An arginine on a strand near the N-terminus is the most distinctive residue of this site on a DC1 domain-containing protein from Musaceae. It offers a binding partner a positive charge, a long side chain to lie against and a backbone to pair with. The partner here is a nanobody. All structures and binding outcomes are computed, not measured.

Target sequence: MTRIRHFTHPNCVLTLTCQQSFICNGCGVAGYGNSYRCNRCDFDLHESCAKCPQSISCSMHCHSLTLTQSGGCRTCSVCCQTTSQLVYQCGPCGFVAHPLCVQGRRC

Starting nanobody: QWQLVESGGGLVQAGGSLRLSCTASGFTFSILTMGWYRQTAGNEREWVADIDSYGKTLYADSVKGRFTISRDNAKNTVYLQMNSLKPEDTAVYYCATDRIEYIIDVDNPDYWGQGTPVTVSS

The two are predicted to dock like this:
Amino acid sequence: MTRIRHFTHPNCVLTLTCQQSFICNGCGVAGYGNSYRCNRCDFDLHESCAKCPQSISCSMHCHSLTLTQSGGCRTCSVCCQTTSQLVYQCGPCGFVAHPLCVQGRRC
Amino acid sequence: QWQLVESGGGLVQAGGSLRLSCTASGFTFSILTMGWYRQTAGNEREWVADIDSYGKTLYADSVKGRFTISRDNAKNTVYLQMNSLKPEDTAVYYCATDRIEYIIDVDNPDYWGQGTPVTVSS
């Protein structure tokens, strides 16, 4: 996918762009190389953040986690760093994590 | 089994209007991003507009202000209202969607309708 529409940035099309570095506007974590980018809005997503499934399981939590747009200012249960607008969470349990921290892990 | 069926195409004079419809079946329509594309003879399909599951719209620069995309989730239908039509709008129009929730590949979505031809005469 070279150009996508993504629900986190409905204002424009995001284009796969190679960069030395960027900050992902979804998860708030630094990225390197390819991003889905809107130059007009200075908006970037990690490739993995753009392709996140709505629901996952991981080894760090016994319930499924749901992809959510959060207001930020939360603490990742995996790496203990601040999250941004795109997180995986279990609402009843208070577990919150960066998309990158939980992807590829099993529960 | 899924199906996307376009209708509403035809012949219209420049300055006129047409409304296209696309009815989807075999999908969970309410979570899809729906797109309209067009293809002129000898060219690749061109993205025209899309509408996400939240009702947010985006348009190609060539159609902004003239075309309006909308959806009716109760009818599993996406619409394209085409106003102030020009001869360069002559094309086969396709609706399309993608399998990935809340995302569409603008250039190459996975699921396509059969197309409905639109001819704008001068």
């Amino acid at each position: 996918m070279t150009r996508i529409r993504h629900f986190t940035h409905p204002n424009c099309v995001l284009t796969l762009t190679c960069q030395q570095s960027f900050i992902c506007n979804g998860c708030g974590v630094a990225g390197y190389g390819n991003s889905y980018r809107c130059n007009r809005c200075d908006f970037d997503l990690h490739e993995s953040c753009a392709k996140c499934p709505q629901s996952i399981s991981c080894s760090m939590h016994c319930h499924s986690l749901t992809l959510t747009q959060s207001g930020g200012c939360r603490t990742c249960s995996v790496c203990c760093q601040t999250t941004s607008q795109l997180v995986y969470q279990c609402g009843p349990c208070g577990f919150v994590a960066h998309p990158l921290c939980v992807q590829g892990r099993r529960c | 089994q899924w199906q996307l069926v376009e209708s509403g195409g035809g012949l219209v004079q420049a300055g006129g209007s047409l409304r296209l419809s696309c009815t989807a079946s075999g999908f969970t329509f309410s979570i899809l991003t729906m797109g309209w594309y067009r293809q002129t003879a000898g060219n690749e399909r061109e993205w025209v507009a899309d509408i996400d599951s939240y009702g947010k719209t985006l348009y190609a620069d060539s159609v902004k202000g003239r075309f309006t995309i909308s959806r009716d989730n109760a009818k599993n239908t996406v619409y394209l209202q085409m106003n102030s039509l020009k001869p360069e709008d002559t094309a086969v129009y396709y609706c399309a969607t993608d399998r990935i929730e809340y995302i569409i590949d603008v250039d190459n979505p996975d699921y396509w309708g059969q197309g409905t031809p639109v001819t704008v005469s001068s």

Numbering runs sequentially along each chain, not by an antibody scheme, and residues belong to the nanobody unless marked as the target's. In the starting design, Asp50 in the CDR2 loop forms a salt bridge with that arginine, target Arg5, while CDR3 pairs with its strand. Each mutant is made from, and compared with, the best design so far, called the reference.

## Mutant 1

With threonine in place of Leu58 and asparagine in place of Val106, the nanobody is predicted to bind more weakly. Leu58 rests against target Arg5, Asn11, Cys12 and Val13, and Val106 against target Arg3, Ile4 and Val13. The mutant has no reliable pose, but its polar side chains may suit these packing roles poorly.

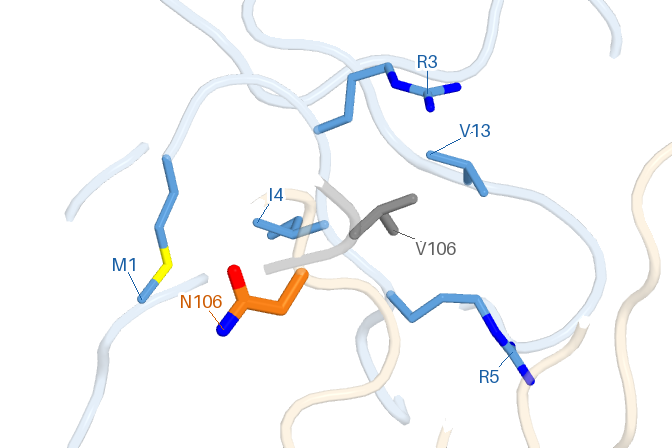
Asparagine (orange) in place of Val106 (gray), overlaid on the reference pose, with target Arg3, Ile4 and Val13 in blue. Only one of the repeated predictions is pictured each time, with dashes for its possible hydrogen bonds; a bond that most other predictions lack is treated as absent in the text.

## Mutant 2

Arginine in place of Asp50 and tyrosine in place of Thr57 send computed binding down. Thr57 only grazes the target, whereas Asp50 pairs with target Arg5. Turning that attraction into repulsion is the likelier cause, although the mutant's placement is uncertain.

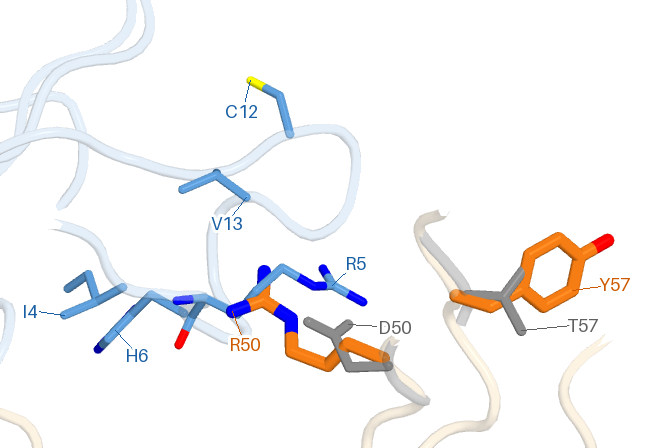
Arginine and tyrosine in place of Asp50 and Thr57, overlaid on the reference pose near target Arg5 and Val13.

## Mutant 3

Arginine in place of Lys56 is predicted to strengthen binding greatly. Both residues touch target Pro10 and hydrogen-bond through their backbone to target Arg5, and the arginine even brings like charges close. The gain may lie nearby: Asp52 acquires a salt bridge with target Arg5, and Tyr102 a hydrogen bond to the backbone of target Cys52, though Tyr54 leaves target Phe7. This mutant becomes the reference.

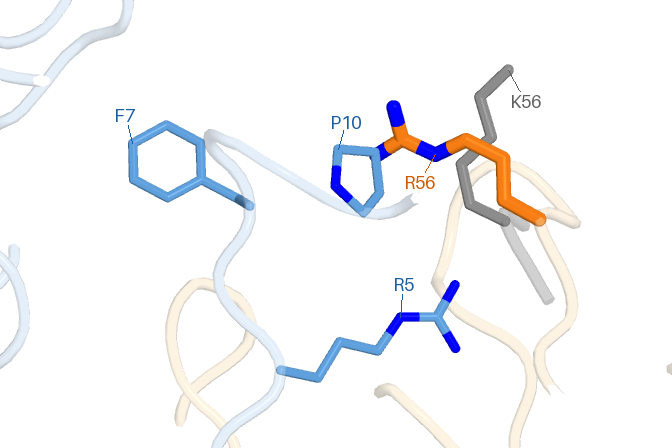
Arginine in place of Lys56, with target Arg5, Phe7 and Pro10.

## Mutant 4

The predicted effect of arginine in place of Asp52, with leucine in place of both Arg56 and Asp107, is strongly negative. Asp52 and Asp107 form salt bridges with target Arg5 and Arg3, respectively, and Arg56 lies against target Pro10. No dependable pose emerges, plausibly because both acids are gone and a positive charge replaces one.

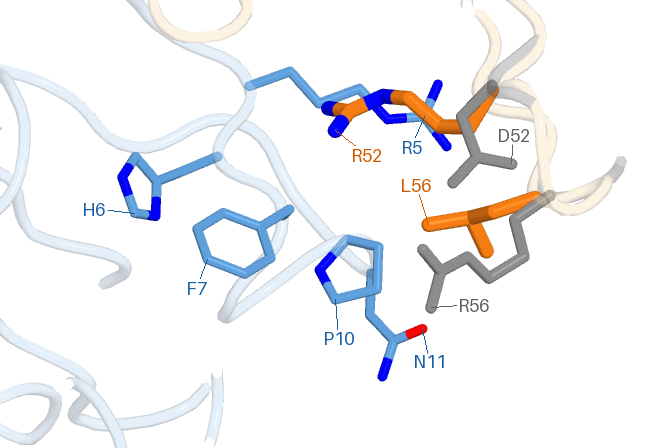
Leucine and arginine in place of Arg56 and Asp52, overlaid on the reference pose near target Arg5 and Pro10.

## Mutant 5

Computed binding goes down sharply with methionine in place of Ile104, tyrosine in place of Asp105 and glutamine in place of Val106. Ile104 and Val106 pair backbone to backbone with target Arg5 and Arg3, while Asp105 touches target Met1. Beta-branched residues such as isoleucine and valine favor an extended strand, so losing them may loosen the pairing. The new contacts are uncertain.

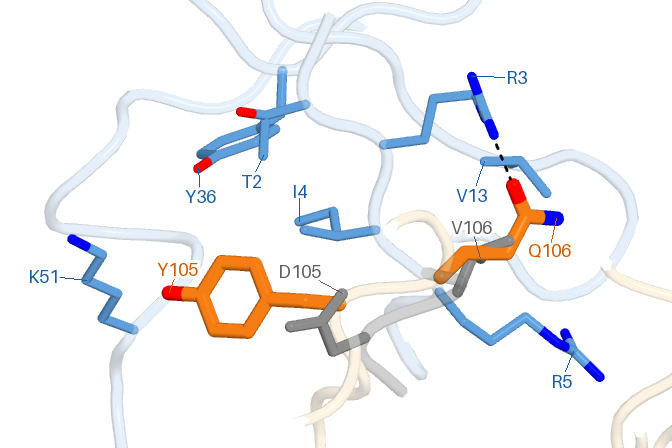
Glutamine and tyrosine in place of Val106 and Asp105, with target Arg3, Ile4 and Val13.

## Mutant 6

Given glycine in place of Tyr102 and glutamate in place of Asp107, the design is predicted to bind far more weakly. Glycine keeps the backbone hydrogen bond with target Phe7 but gives up the tyrosine's packing against target Phe7, Cys52, Pro53, Gln54 and Leu67. Glutamate, one carbon longer than aspartate, touches target Arg3 without the salt bridge. Asp52 also loses its bridge, so several losses may contribute.

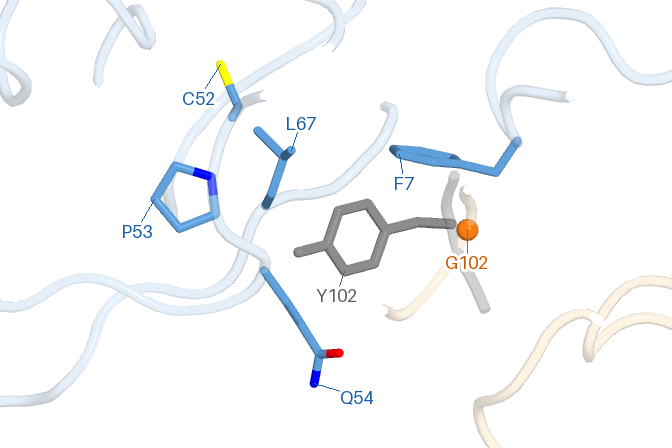
Glycine in place of Tyr102, with target Phe7, Gln54 and Leu67.

## Mutant 7

Glutamate in place of both Leu58 and Ile104, with glutamine in place of Val106, is predicted to weaken binding greatly. The original hydrophobic residues sit along the target's Arg3 to Arg5 strand and the loop around target Cys12. Polar replacements probably cost more to take out of water, though the model yields no trustworthy arrangement.

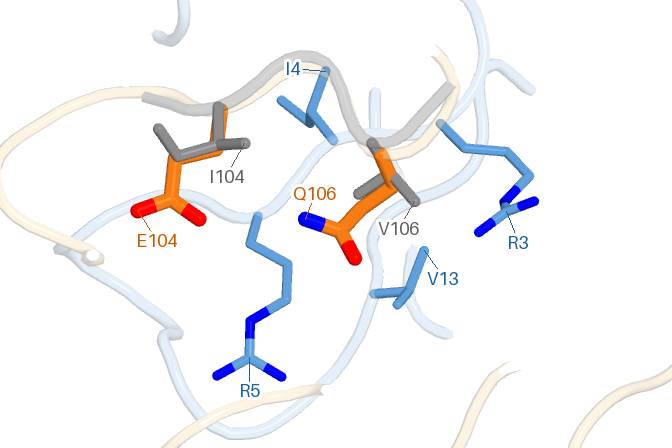
Glutamine and glutamate in place of Val106 and Ile104, with target Arg3, Ile4, Arg5 and Val13.

## Mutant 8

With glycine in place of Tyr102 and tyrosine in place of Ile103, computed binding goes up. Tyr103 keeps the contacts with target Ile4, His6 and Lys51, drops target Met1 and reaches target Ala50 in a helix. Although the ring at 102 is gone, Asp52 and Tyr54 now meet target Phe7, and Ile31 meets target Gln54.

Mutant 6 shares this glycine, so the accompanying mutation separates the two outcomes: Tyr103 may help, Glu107 may hurt, or both. Gly102 and Tyr103 are carried forward.

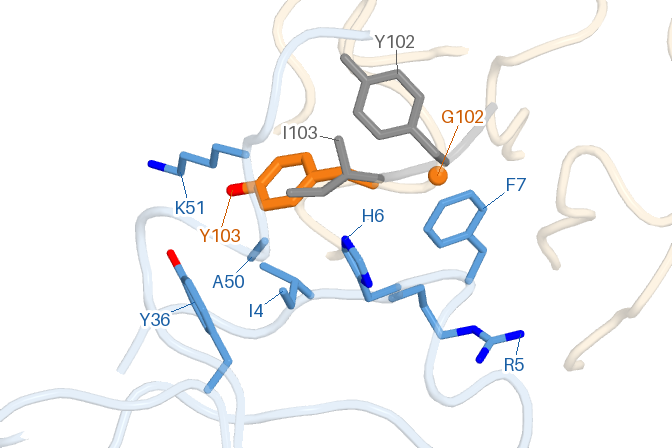
Tyrosine and glycine in place of Ile103 and Tyr102, with target Ile4, His6, Phe7, Ala50 and Lys51.

## Mutant 9

Leucine in place of Arg56 and glutamine in place of Ile104 have a strongly negative predicted effect. Leucine still touches target Pro10 but cannot supply arginine's hydrogen bond to the backbone of target Phe7. Gln104 retains backbone pairing with target Arg5 without packing against it. Asp52 and Tyr54 also leave target Phe7, and a restored Asp52 salt bridge apparently cannot compensate.

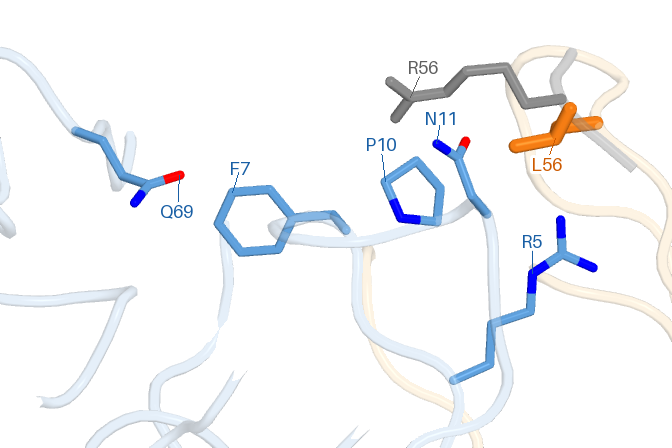
Leucine in place of Arg56, with target Arg5, Phe7 and Pro10.

## Mutant 10

A mutant with serine in place of Leu58, methionine in place of Glu101 and phenylalanine in place of Gly102 is predicted to bind much more weakly. Serine trades packing against target Arg5 and Cys12 for a hydrogen bond to that arginine. Position 101 moves from target Phe7 to Gln54, and Phe102 settles against target Phe7. Lost bulk at 58 or reduced backbone freedom at 102 could be responsible.

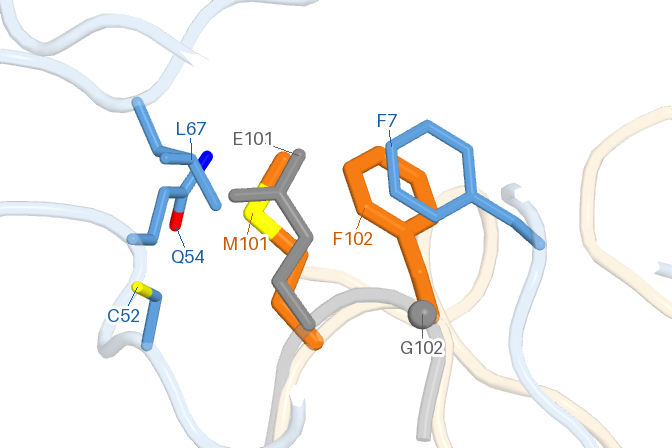
Methionine and phenylalanine in place of Glu101 and Gly102, with target Phe7, Gln54 and Leu67.

## Mutant 11

Valine in place of Thr57, tyrosine in place of Leu58 and methionine in place of Glu101 give a design predicted to bind more tightly. Tyr58 stays against target Arg5, leaves target Cys12 and hydrogen-bonds to the backbone of target Pro10, which a leucine side chain cannot do. Met101 touches target Gln54 instead of Phe7 and Leu67, while Val57 makes no lasting contact. Elsewhere, Tyr103 gains a hydrogen bond to target Tyr36, and Arg56 loses its bond to target Phe7.

The tyrosines' new bonds are a plausible explanation, but no mutation is isolated. All three enter the reference.

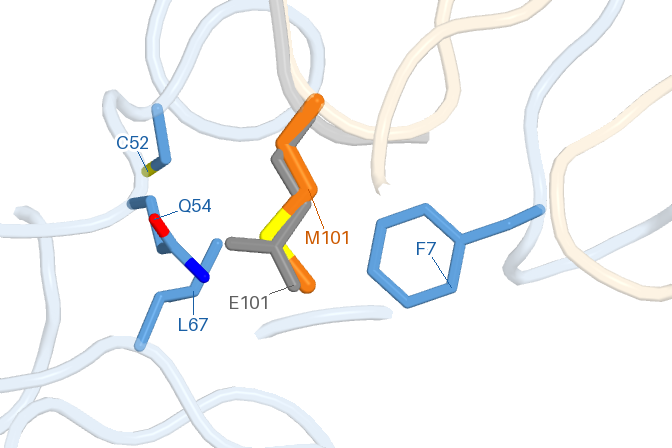
Methionine in place of Glu101, with target Phe7, Gln54 and Leu67.

## Mutant 12

Computed binding goes down with aspartate in place of Tyr58 and serine in place of Asp105. Position 105 only skims the target either way. Asp58 gains a salt bridge with target Arg5 but lacks the bond to target Pro10. Since Asp50 already offers that arginine a negative charge, another acid may be worth less than the tyrosine.

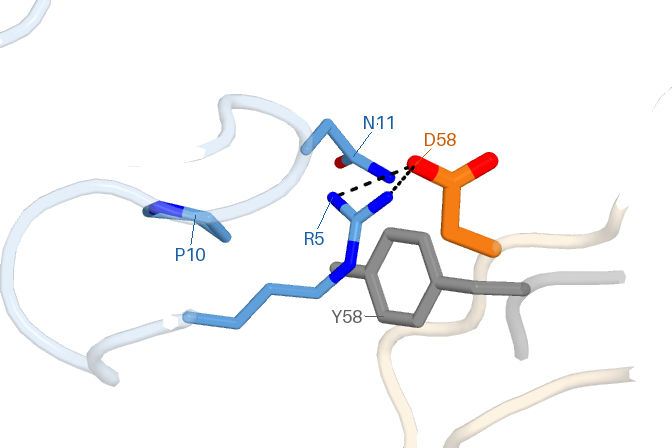
Aspartate in place of Tyr58, with target Arg5, Pro10 and Asn11.

## Mutant 13

Tyrosine in place of Asp50 and arginine in place of Tyr103 are predicted to weaken binding severely. The first removes the salt bridge with target Arg5, and the second puts a positive charge where a ring lies against target Ile4 and Lys51. Either could explain why the mutant cannot be placed reliably.

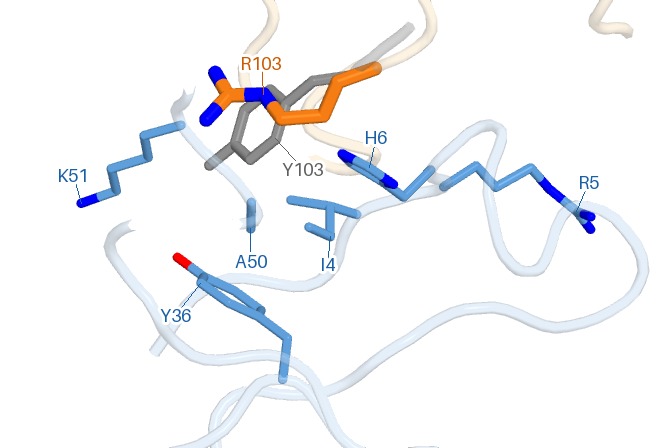
Arginine in place of Tyr103, with target Ile4, His6, Tyr36 and Lys51.

## Mutant 14

For phenylalanine in place of Asp50 and leucine in place of Tyr58, the predicted effect is negative. Both new residues still touch target Arg5, but the salt bridge and the hydrogen bond to target Pro10 disappear, as does the bond from Tyr103 to target Tyr36. Nonpolar contact alone seems a poorer match for the arginine and its surroundings.

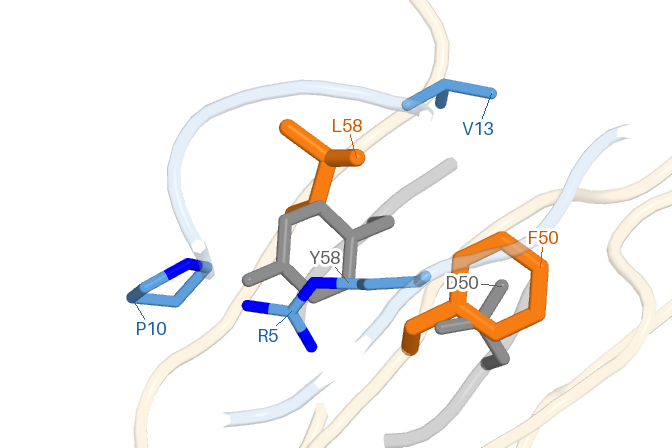
Leucine and phenylalanine in place of Tyr58 and Asp50, with target Arg5, Pro10 and Val13.

## Mutant 15

With leucine in place of Tyr58, phenylalanine in place of Gly102 and isoleucine in place of Tyr103, computed binding goes down steeply. Packing remains extensive, and Phe102 adds contact with target Phe7, Gln54 and Leu67. However, the nanobody sits differently and the tyrosine hydrogen bonds to target Pro10 and Tyr36 are lost, suggesting that added packing does not replace them.

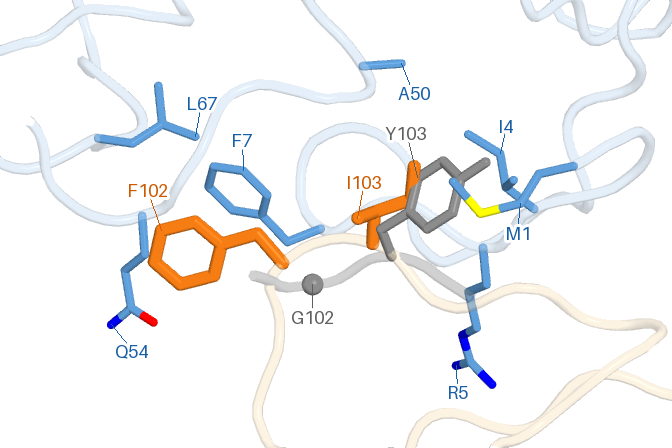
Isoleucine and phenylalanine in place of Tyr103 and Gly102, with target Ile4, Phe7, Ala50 and Gln54.

## Mutant 16

Threonine in place of Tyr58, glutamate in place of Tyr103 and leucine in place of Ile104 yield a nanobody predicted to bind far more weakly. The rings against target Arg5 and Ile4 are removed, and a strand-pairing residue loses its beta branch. Without a credible pose, the loss cannot be apportioned among them.

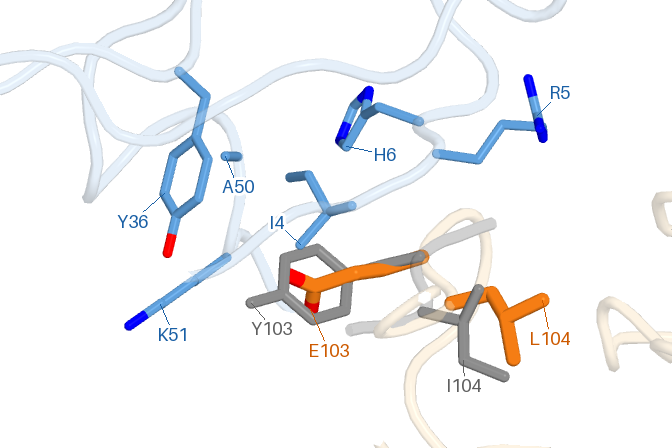
Glutamate and leucine in place of Tyr103 and Ile104, with target Ile4, Arg5, Tyr36 and Lys51.

## Mutant 17

Tyrosine in place of both Asp105 and Asp107 has a large negative predicted effect. Asp105 hardly meets the target, but Asp107 forms the salt bridge with target Arg3. Losing that pair is a likely cause, and the bulky rings may also crowd the loop. Where this mutant would sit is unclear.

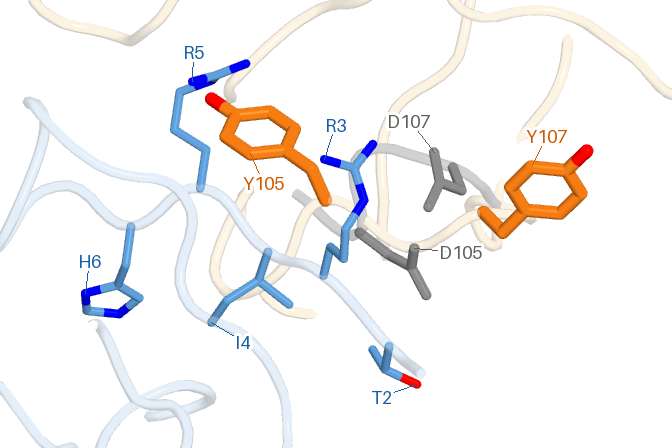
Tyrosines in place of Asp105 and Asp107, overlaid on the reference pose near target Thr2, Arg3 and Ile4.

## Mutant 18

Asparagine in place of Thr28 and serine in place of Ile100 are predicted to weaken binding greatly. Asn28, in CDR1, gains a hydrogen bond to target Gln54. Ile100 leans on target Lys51, which the small serine scarcely reaches, and Tyr103 loses its bond to target Tyr36. The isoleucine may help brace CDR3 against the target's helix.

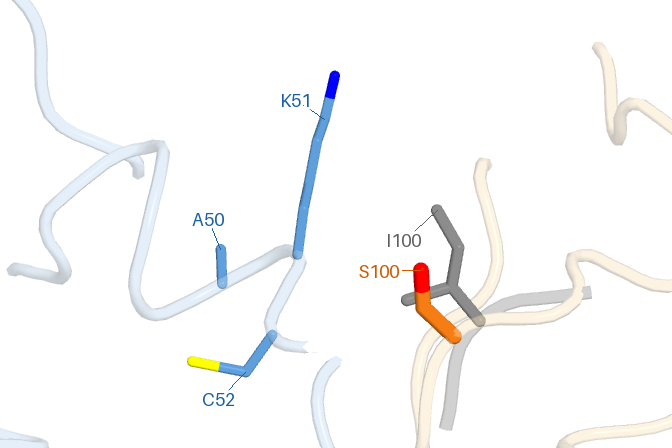
Serine in place of Ile100, with target Ala50, Lys51 and Cys52.

## Mutant 19

Computed binding goes far down with phenylalanine in place of Asp50, lysine in place of Gly102 and arginine in place of Ile104. The salt bridge to target Arg5 is removed, and positive charges arrive where the backbone pairs with target Phe7 and Arg5. Repulsion is a reasonable inference, though the modelled complex is too uncertain to show it.

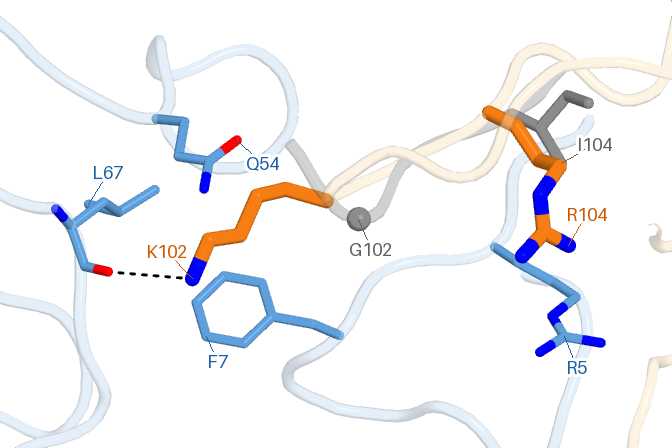
Lysine and arginine in place of Gly102 and Ile104, with target Arg5, Phe7 and Gln54.

## What the target asks of a binder

Mutant 11 is the best design overall, with a confidently modelled interface and much tighter predicted binding than the start. It carries the mutations to Arg56, Val57, Tyr58, Met101, Gly102 and Tyr103.

Final nanobody: QWQLVESGGGLVQAGGSLRLSCTASGFTFSILTMGWYRQTAGNEREWVADIDSYGRVYYADSVKGRFTISRDNAKNTVYLQMNSLKPEDTAVYYCATDRIMGYIDVDNPDYWGQGTPVTVSS

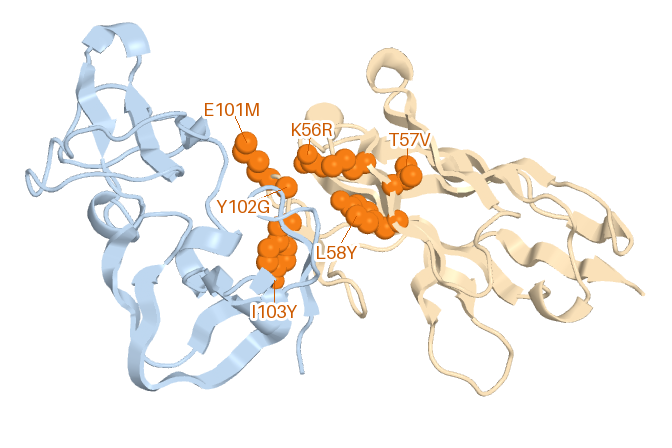
The final complex, with the target pale blue, the nanobody pale orange and side chains that differ from the start as orange spheres.

The predictions favor a CDR3 whose backbone pairs with the target, through Gly102, Ile104 and Val106 opposite target Phe7, Arg5 and Arg3. They favor aspartates at 50 and 107 to meet the two target arginines, and arginine at 56 beside target Pro10, the only choice tested alone. Tyrosines at 58 and 103 combine packing with hydrogen bonding, and isoleucine at 100 reaches target Lys51.

Although the evidence comes from combined mutations, the predictions argue against removing either aspartate, adding positive charge at 50, 52 or 102 to 104, and putting polar side chains at 100, 104 or 106. They also disfavor small or acidic residues at 58, and phenylalanine at 102 in place of glycine. An extra contact is not expected to pay if it costs the packing and hydrogen bonds already in place.